Client: The target is SycN, a type III secretion chaperone from Pseudomonas, and the binder is a nanobody.

Target sequence: MRRAGGMSMDFCTAAVARFCRDLGVAPAHPQEPLLRLELPDADVLQLERLAGQLTLWLEFSVHGAMFERAMQCALRQVYEHQACGCLLRCGLLADDRLVLLAGLDEQGVTEQALHRAYRLLTRVRTEVLAA

Starting nanobody: QVQLVESGGGLVQPGGSLRLSCAASGRSLGSFSSYSMAWFRQAPGQGLEAVATISGSGRRAYYADSVKGRFTISRDNSKNTLYLQMNSLRAEDTAVYYCAAMRRGDRFTSYWGQGTLVTVSS

Computed backbone of the complex, before any changes:
């Protein structure tokens, strides 16, 4: 096995590249520590590699009138969905945008883990928007 | 990491009052005003119910219809503490009360406390 980062793609970068290809996006530089992917409906998916963690960030809009219910639903979802093999969190980007986050240990990243995390984020987003 | 610790629960008679506190601490806490805060409760055999929410500055607060006029959410950002003043308590307010936080800004995260039991019974 070659040294990571230098002249060869590490397993995490390869998994990220395959995951992005499956989503219909192909970043030019999947090895970069932060990738930003534009999705339908002005949603944004970011993948960040930092301090031994890979985090998926799903950003989406919420109408201002529904903000409190959406925030409460997101917090409830975090409480209830803790056994997915990734760390689910939520945050606030603005009064009309929420962020859902799923964290993975970088050494445990596989294409399957990325798809599992993404499916969790999208399902939670759907429930938050239907609240 | 950040920790949320609730206190102030206990046994109280109907019509009585309690004040719950939620102390936030931890090396990565930063400014408490960066957190929107909420109280939830869970009665036996029930799902989690949102009780009240407060903005980071404390200027906006929202309440479930079941507690409006009886409960007051507040915060002291200098003490990193969230409060819930509960007045005119009823048997149906019996539940474990949880505090929760959602961080705004460039370091997104959320936290849950472990809960404090409130029992309203004669």
């Amino acid at each position: 096995m070659r040294r990571a980062g230098g002249m060869s793609m590490d397993f995490c970068t390869a998994a990220v590249a395959r995951f992005c290809r499956d989503l219909g996006v192909a970043p030019a530089h999947p090895q970069e520590p932060l990738l930003r992917l534009e999705l339908p409906d002005a949603d944004v998916l970011q993948l960040e590699r930092l301090a031994g963690q890979l985090t998926l960030w799903l950003e989406f809009s919420v109408h201002g009138a529904m903000f409190e219910r959406a925030m409460q639903c997101a917090l409830r979802q975090v409480y209830e969905h803790q056994a997915c093999g990734c760390l689910l969190r939520c945050g606030l980007l603005a009064d009309d945008r929420l962020v859902l986050l799923a964290g993975l240990d970088e050494q445990g990243v596989t294409e399957q883990a990325l798809h599992r995390a993404y499916r969790l984020l999208t399902r939670v987003r759907t429930e938050v928007l239907a609240a | 990491q950040v920790q949320l610790v609730e206190s102030g629960g206990g046994l109280v008679q109907p019509g009585g009052s309690l004040r719950l506190s939620c102390a936030a601490s931890g090396r990565s806490l930063g400014s408490f005003s960066s957190y929107s805060m909420a109280w939830f409760r869970q009665a036996p055999g029930q799902g989690l119910e949102a009780v009240a929410t407060i903005s980071g500055s404390g200027r906006r607060a929202y309440y479930a219809d079941s507690v409006k006029g009886r409960f007051t959410i507040s915060r002291d950002n200098s003490k990193n503490t969230l409060y819930l003043q509960m007045n005119s308590l009823r048997a149906e307010d019996t539940a474990v009360y949880y505090c929760a936080a959602m961080r705004r800004g460039d370091r997104f995260t959320s936290y849950w406390g472990q809960g404090t039991l409130v029992t309203v019974s004669s």

What does the site look like?

Consultant: It combines a helix with neighbouring strands. All structures and binding outcomes here are computed, not measured. Numbering runs sequentially along each chain, without an antibody scheme.

The target helix, from Glu68 to Tyr79, meets the nanobody's framework and binding loops. The third loop, CDR3, also pairs its backbone with the target strand at Cys90 and Leu92. Each design modifies the incumbent, the best nanobody so far, and is compared with it.

Client: Does Tyr62Phe + Ala101Val improve binding?

Consultant: No, predicted binding declines sharply. In CDR2, phenylalanine lacks the hydroxyl of Tyr62, which hydrogen-bonds to target Glu68. Valine adds bulk in CDR3, where Ala101 only grazes target Leu75. The design has no reliable pose, so the cause is unclear.

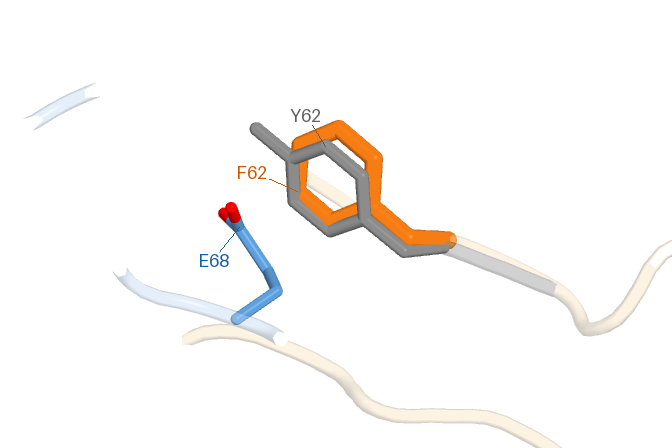
Tyr62Phe overlaid on the incumbent's pose near target Glu68, with the old side chain gray, the new orange and the target blue. Each close-up shows one of several predicted models, with close polar atoms joined by dashes; the text goes by what most predictions agree on, which may be fewer bonds.

Client: In what direction, if any, would Met102Leu + Arg104Ser move binding?

Consultant: Steeply downward, by prediction. In CDR3, Met102 lies between the target's helix and strand, touching Met71, Leu75 and Cys90 through Leu92. Binder Arg104 rests on target Leu92 and forms a salt bridge with Asp95. Branched leucine may fit less well than flexible methionine, but no trustworthy pose confirms it.

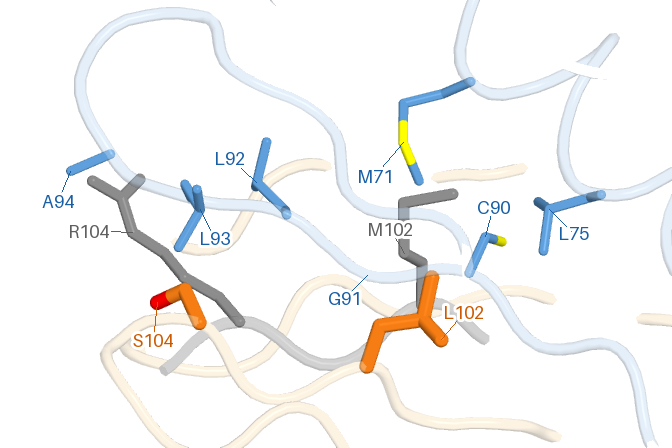
Met102Leu + Arg104Ser beside target Met71, Leu75 and Cys90 through Ala94.

Client: Is Met102Arg + Thr109Gln likely to make the binder stickier?

Consultant: No, it is predicted to be far less sticky, and its placement is uncertain. Arginine brings charge into the greasy surroundings of binder Met102, which is plausibly costly. Thr109, also in CDR3, only brushes target Arg89 through Gly91, though its replacement could contribute.

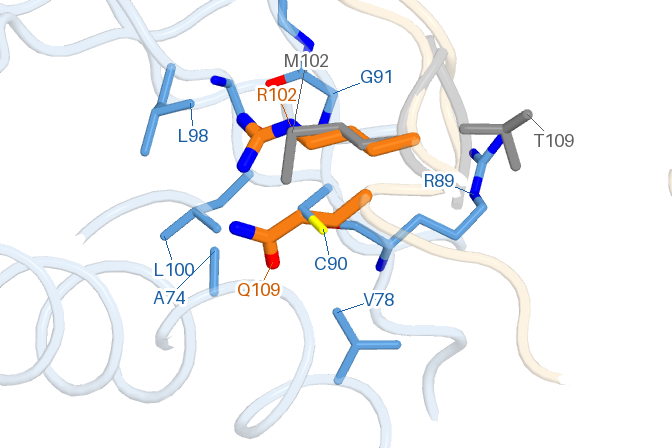
Met102Arg + Thr109Gln overlaid on the incumbent's pose near target Arg89 through Leu92.

Client: Is Arg60Gly + Ser110Gly neutral for binding?

Consultant: No, it is predicted to be detrimental. In CDR3, glycine keeps the backbone hydrogen bond to target Cys90 but loses serine's side-chain bond and packing there. In CDR2, position 60 loses its faint contact with target Glu68, and Tyr62 its hydrogen bond. New packing of binder Arg107 against target Trp57 apparently cannot compensate.

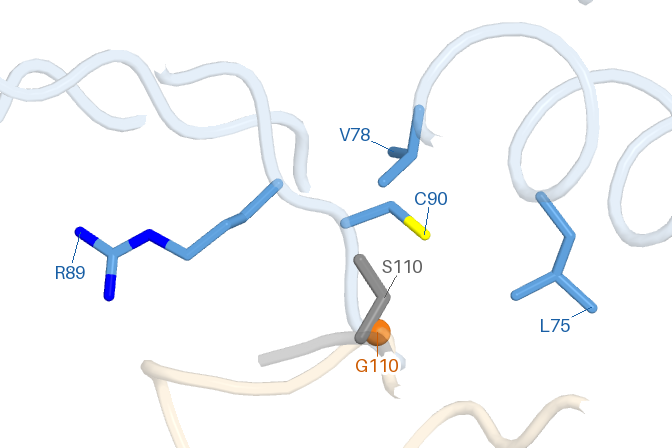
Ser110Gly beside target Leu75, Val78, Arg89 and Cys90.

Client: Does Tyr62Trp + Ser110Arg improve on the incumbent?

Consultant: No, modelled binding falls a long way. Tryptophan enlarges the ring beside target Glu68, while arginine replaces a small serine tucked against target Cys90. Crowding is possible, but there is no dependable structure to inspect.

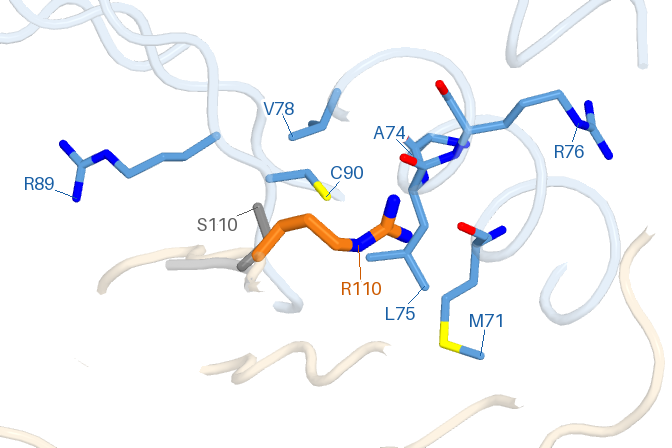
Ser110Arg overlaid on the incumbent's pose near target Leu75, Val78, Arg89 and Cys90.

Client: Which way would Tyr62Asp + Ala101Leu move binding?

Consultant: Far downward in the predictions, with no settled pose. Aspartate puts a negative charge near target Glu68, and leucine adds bulk near target Leu75. Either repulsion or poor fit could be responsible.

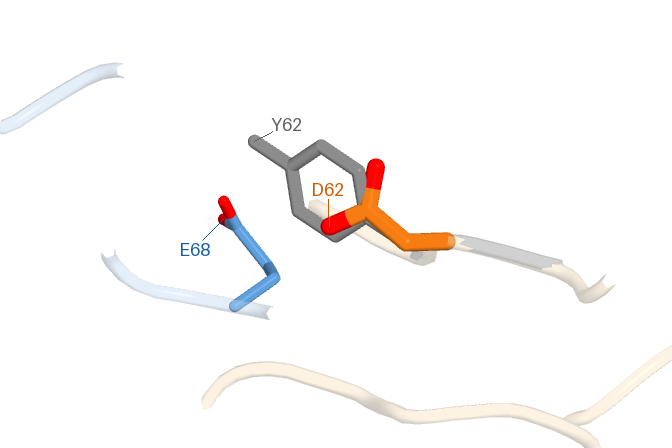
Tyr62Asp overlaid on the incumbent's pose beside target Glu68.

Client: Is Arg104Tyr + Ser110Tyr likely to be stickier?

Consultant: No, it is expected to be much less sticky. Tyrosine cannot reproduce arginine's salt bridge to target Asp95, and a ring may be too large for serine's place against target Cys90. The new contacts cannot be assigned with confidence.

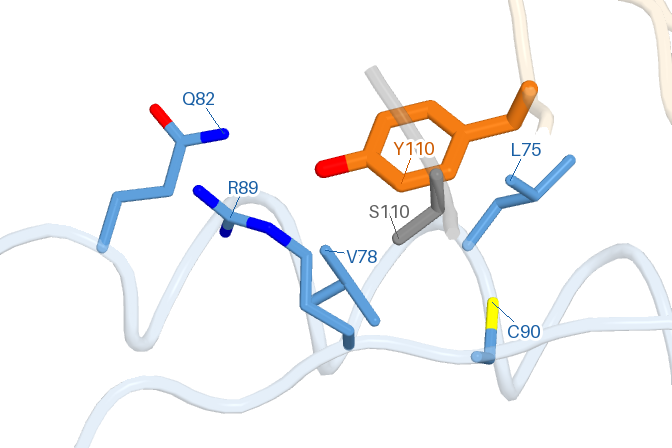
Ser110Tyr beside target Leu75, Val78, Gln82, Arg89 and Cys90.

Client: Is Thr53Met + Arg60Ser a neutral change?

Consultant: No, it is computed to be strongly detrimental. Thr53, in CDR2, touches target Met71 and hydrogen-bonds to Gln72. Methionine loses that bond and reaches target Cys90 and Gly91 as the pose shifts. Binder Ser60 makes no lasting contact, Ser36 leaves target Met71, and Tyr62 loses its bond to target Glu68. The longer side chain may be displacing the nanobody.

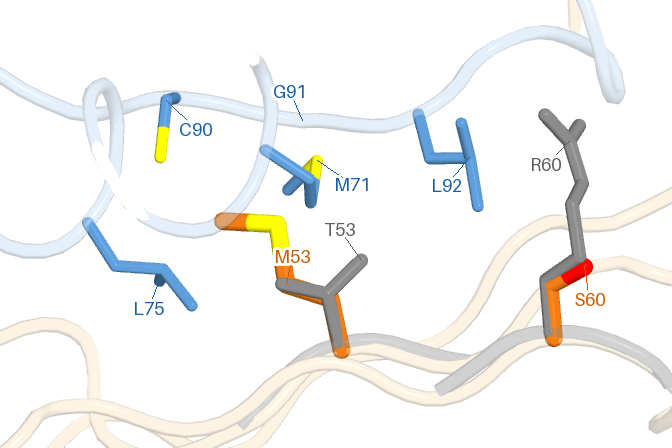
Thr53Met + Arg60Ser, with the old binder overlaid on the new pose, near target Met71, Cys90 and Gly91.

Client: Does binding improve with Arg104Leu + Ser110Leu?

Consultant: No, predicted binding drops heavily, and no convincing pose emerges. Leucine side chains can supply neither the salt bridge to target Asp95 nor the hydrogen bond to Cys90. Bulk at binder position 110 is again a suspect.

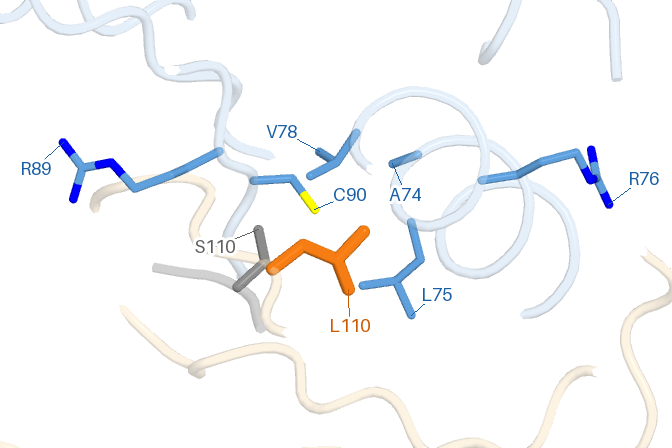
Ser110Leu overlaid on the incumbent's pose near target Leu75, Val78 and Cys90.

Client: In what direction would Tyr62Leu + Arg104Ile move binding?

Consultant: In neither; predicted binding stays about level. Leucine still rests against target Glu68 and isoleucine against target Leu92. The hydrogen bond and salt bridge disappear, as does binder Ser36's packing with target Met71. This suggests that those two polar contacts are dispensable here. The incumbent stays.

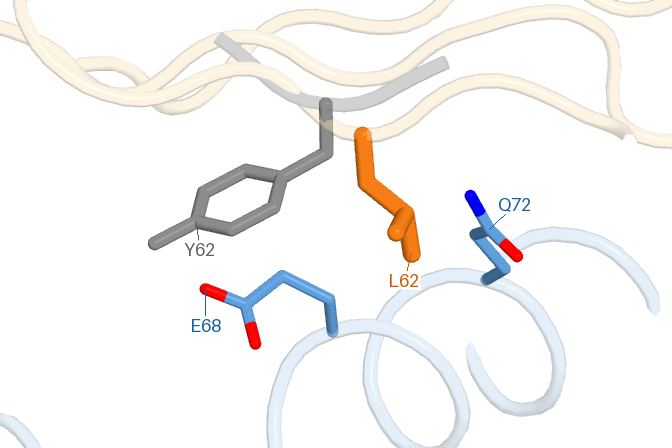
Tyr62Leu beside target Glu68 and Gln72.

Client: Is Arg60Ile + Tyr62Ser likely to make the binder stickier?

Consultant: Yes, it is predicted to be stickier, and it becomes the incumbent, carrying both substitutions forward. Binder Ile60 has no steady target contact, and Ser62 only skims target Glu68 and Gln72, giving up tyrosine's hydrogen bond. These contacts do not explain the gain.

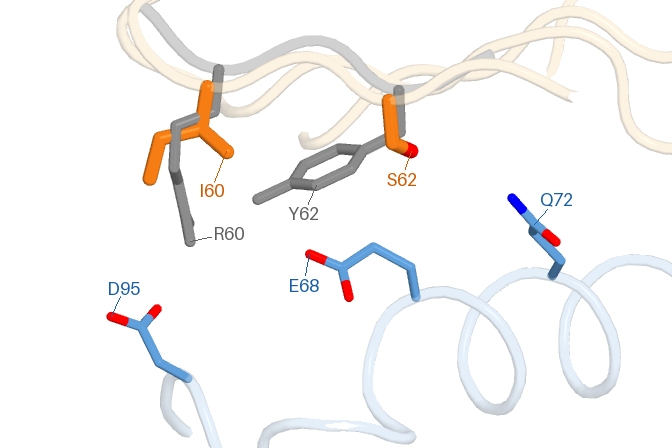
Arg60Ile + Tyr62Ser with target Glu68, Gln72 and Asp95.

Client: Is Ser62Tyr + Arg107Gly neutral?

Consultant: No, it is very detrimental in the model. The restored tyrosine lies against target Glu68, but glycine removes a salt bridge that the incumbent's Arg107, in CDR3, makes with target Glu48. That loss, a looser loop or the reversal at position 62 could each matter.

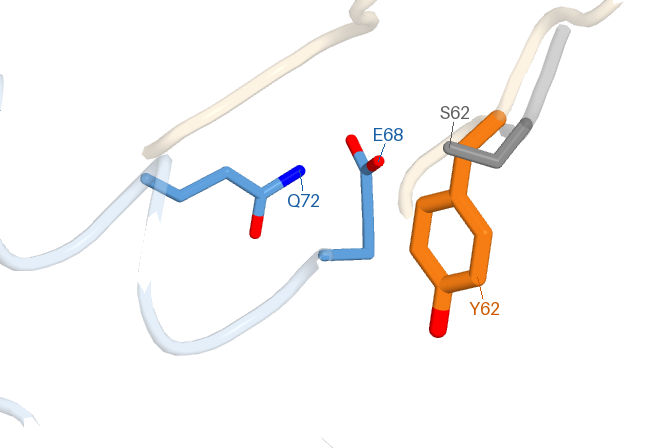
Ser62Tyr beside target Glu68 and Gln72.

Client: Does Ala100Ser + Ser110Tyr improve binding?

Consultant: No, computed binding declines greatly, leaving the pose unresolved. Serine adds polarity where CDR3's Ala100 meets hydrophobic target Leu75. Tyrosine again replaces the serine bonded to target Cys90; two poor results with different partners cast suspicion on it.

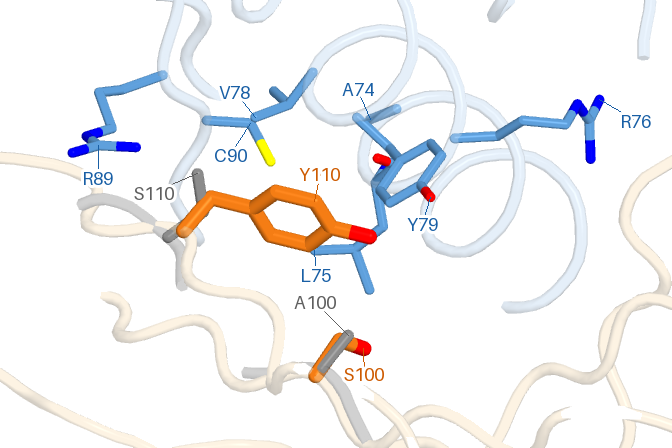
Ala100Ser + Ser110Tyr overlaid on the incumbent's pose near target Leu75, Tyr79 and Cys90.

Client: Where would Met102Thr + Ser110Asp take binding?

Consultant: Sharply downward, by prediction. Threonine probably cannot span the target's helix and strand as methionine does, and charged aspartate cannot donate serine's hydrogen bond to the backbone of target Cys90. Without a credible pose, both remain inferences.

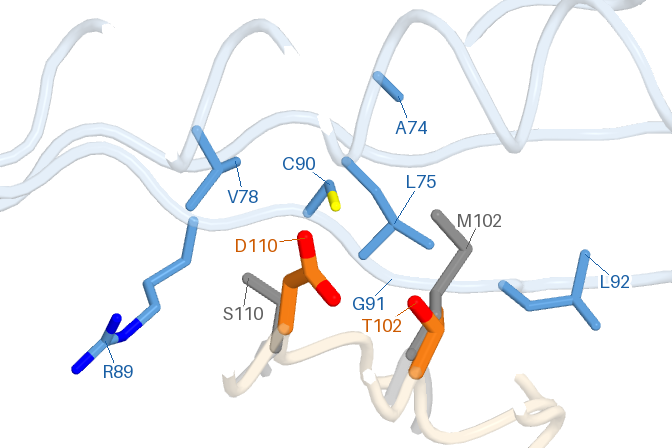
Met102Thr + Ser110Asp overlaid on the incumbent's pose near target Leu75 and Cys90 through Leu92.

Client: Would Arg104Leu + Arg107Lys make it stickier?

Consultant: No, it is predicted to be far less sticky. Leucine touches target Leu92 and Ala94 but gives up the bridge to Asp95. Lysine, although still positive, fails to keep the bridge to target Glu48. Since an earlier design tolerates isoleucine at 104, losing binder Arg107 may be the larger cost.

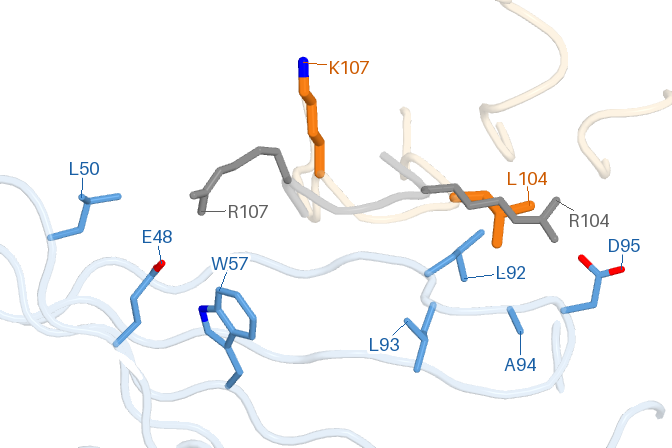
Arg104Leu + Arg107Lys near target Glu48, Trp57, Leu92, Ala94 and Asp95.

Client: Is Ser36Val + Thr109Leu neutral as far as binding goes?

Consultant: No, it is expected to be detrimental. Valine, in CDR1, turns glancing contacts with target Met71 and Leu92 into packing. Leucine settles against target Arg89, losing threonine's light touch on Cys90 and Gly91. The added packing leaves the decline unexplained.

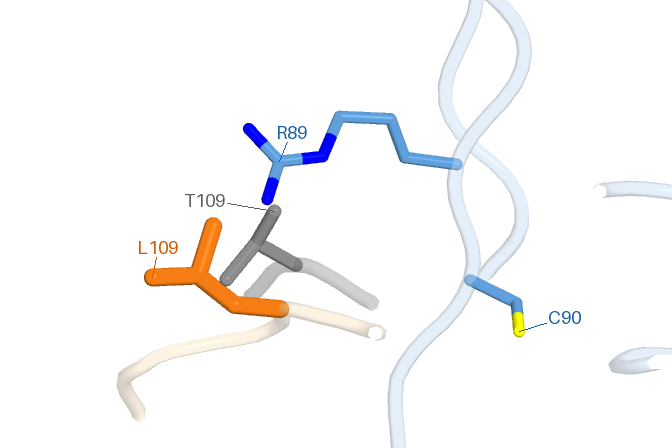
Thr109Leu beside target Arg89 and Cys90.

Client: Does Ser36Tyr + Ser62Met improve on the incumbent?

Consultant: Yes, predicted binding improves, and both substitutions enter the new incumbent. Where serine hardly reaches the target, Tyr36 lies against its Glu68, Met71 and Leu75 and hydrogen-bonds to Glu68. Binder Met62 also packs against that glutamate, while Thr53 gains a bond to it and leaves target Met71. Tyrosine's ring and hydroxyl seem suited to this partly greasy, partly charged helix, though either substitution could supply the gain.

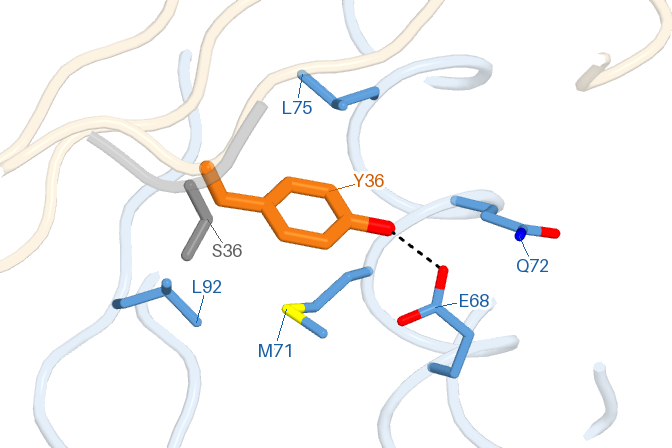
Ser36Tyr beside target Glu68, Met71, Gln72, Leu75 and Leu92.

Client: In what direction would Met102Tyr + Phe108Thr move binding?

Consultant: Far downward in the model, with no secure pose. Phe108, in CDR3, covers target Trp57, Gly91 through Leu93, Val99 and Leu101. Threonine is probably too small for that hydrophobic patch, and rigid tyrosine may not fit methionine's space.

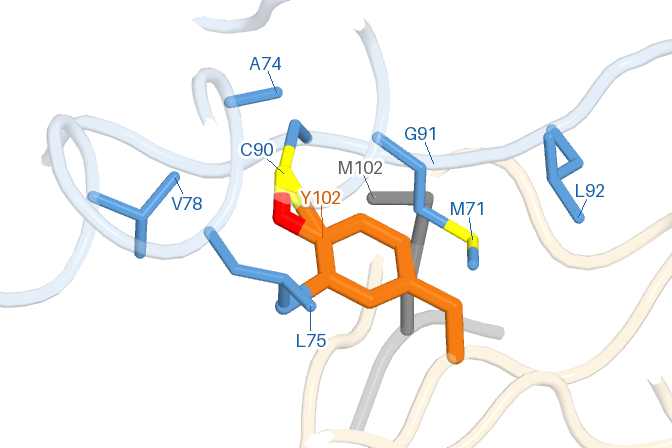
Met102Tyr beside target Met71, Leu75 and Cys90 through Leu92.

Client: Which design is best overall?

Consultant: The one carrying Ser36Tyr + Arg60Ile + Tyr62Met relative to the start, with far better predicted binding and a confidently modelled interface.

Final nanobody: QVQLVESGGGLVQPGGSLRLSCAASGRSLGSFSSYYMAWFRQAPGQGLEAVATISGSGRIAMYADSVKGRFTISRDNSKNTLYLQMNSLRAEDTAVYYCAAMRRGDRFTSYWGQGTLVTVSS

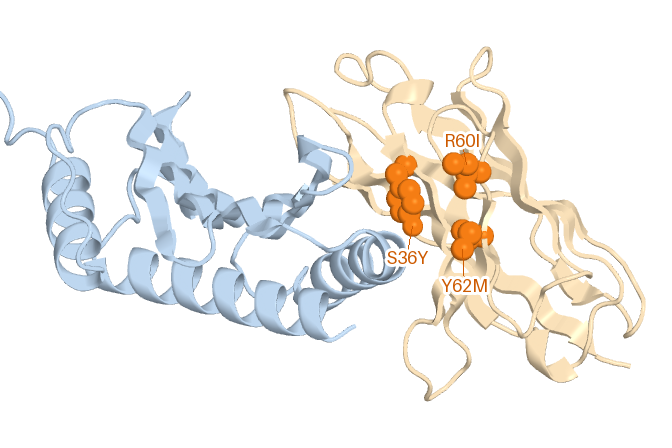
The final complex, with the target pale blue, the binder pale orange and side chains that differ from the start as orange spheres.

Client: What does this target want from a binder?

Consultant: The predictions favor hydrophobic cover for the target helix, from binder Phe40, Leu48, Tyr98, Ala100 and Trp112, and CDR3 backbone pairing with target Cys90 and Leu92. Within CDR3, they favor keeping flexible Met102, aromatic Phe108 and small, hydrogen-bonding Ser110. Around target Glu68, they favor binder Tyr36 with Met62 and Thr53, in a design that also carries Ile60.

Binder Arg104's charge appears negotiable in at least one setting. Arg107 looks worth keeping, although its salt bridge is not among the final contacts. The predictions discourage replacing binder Met102, putting bulk, charge or glycine at 110, or enlarging positions 53, 101 and 109. Because the substitutions come in pairs, each single-position preference remains an inference.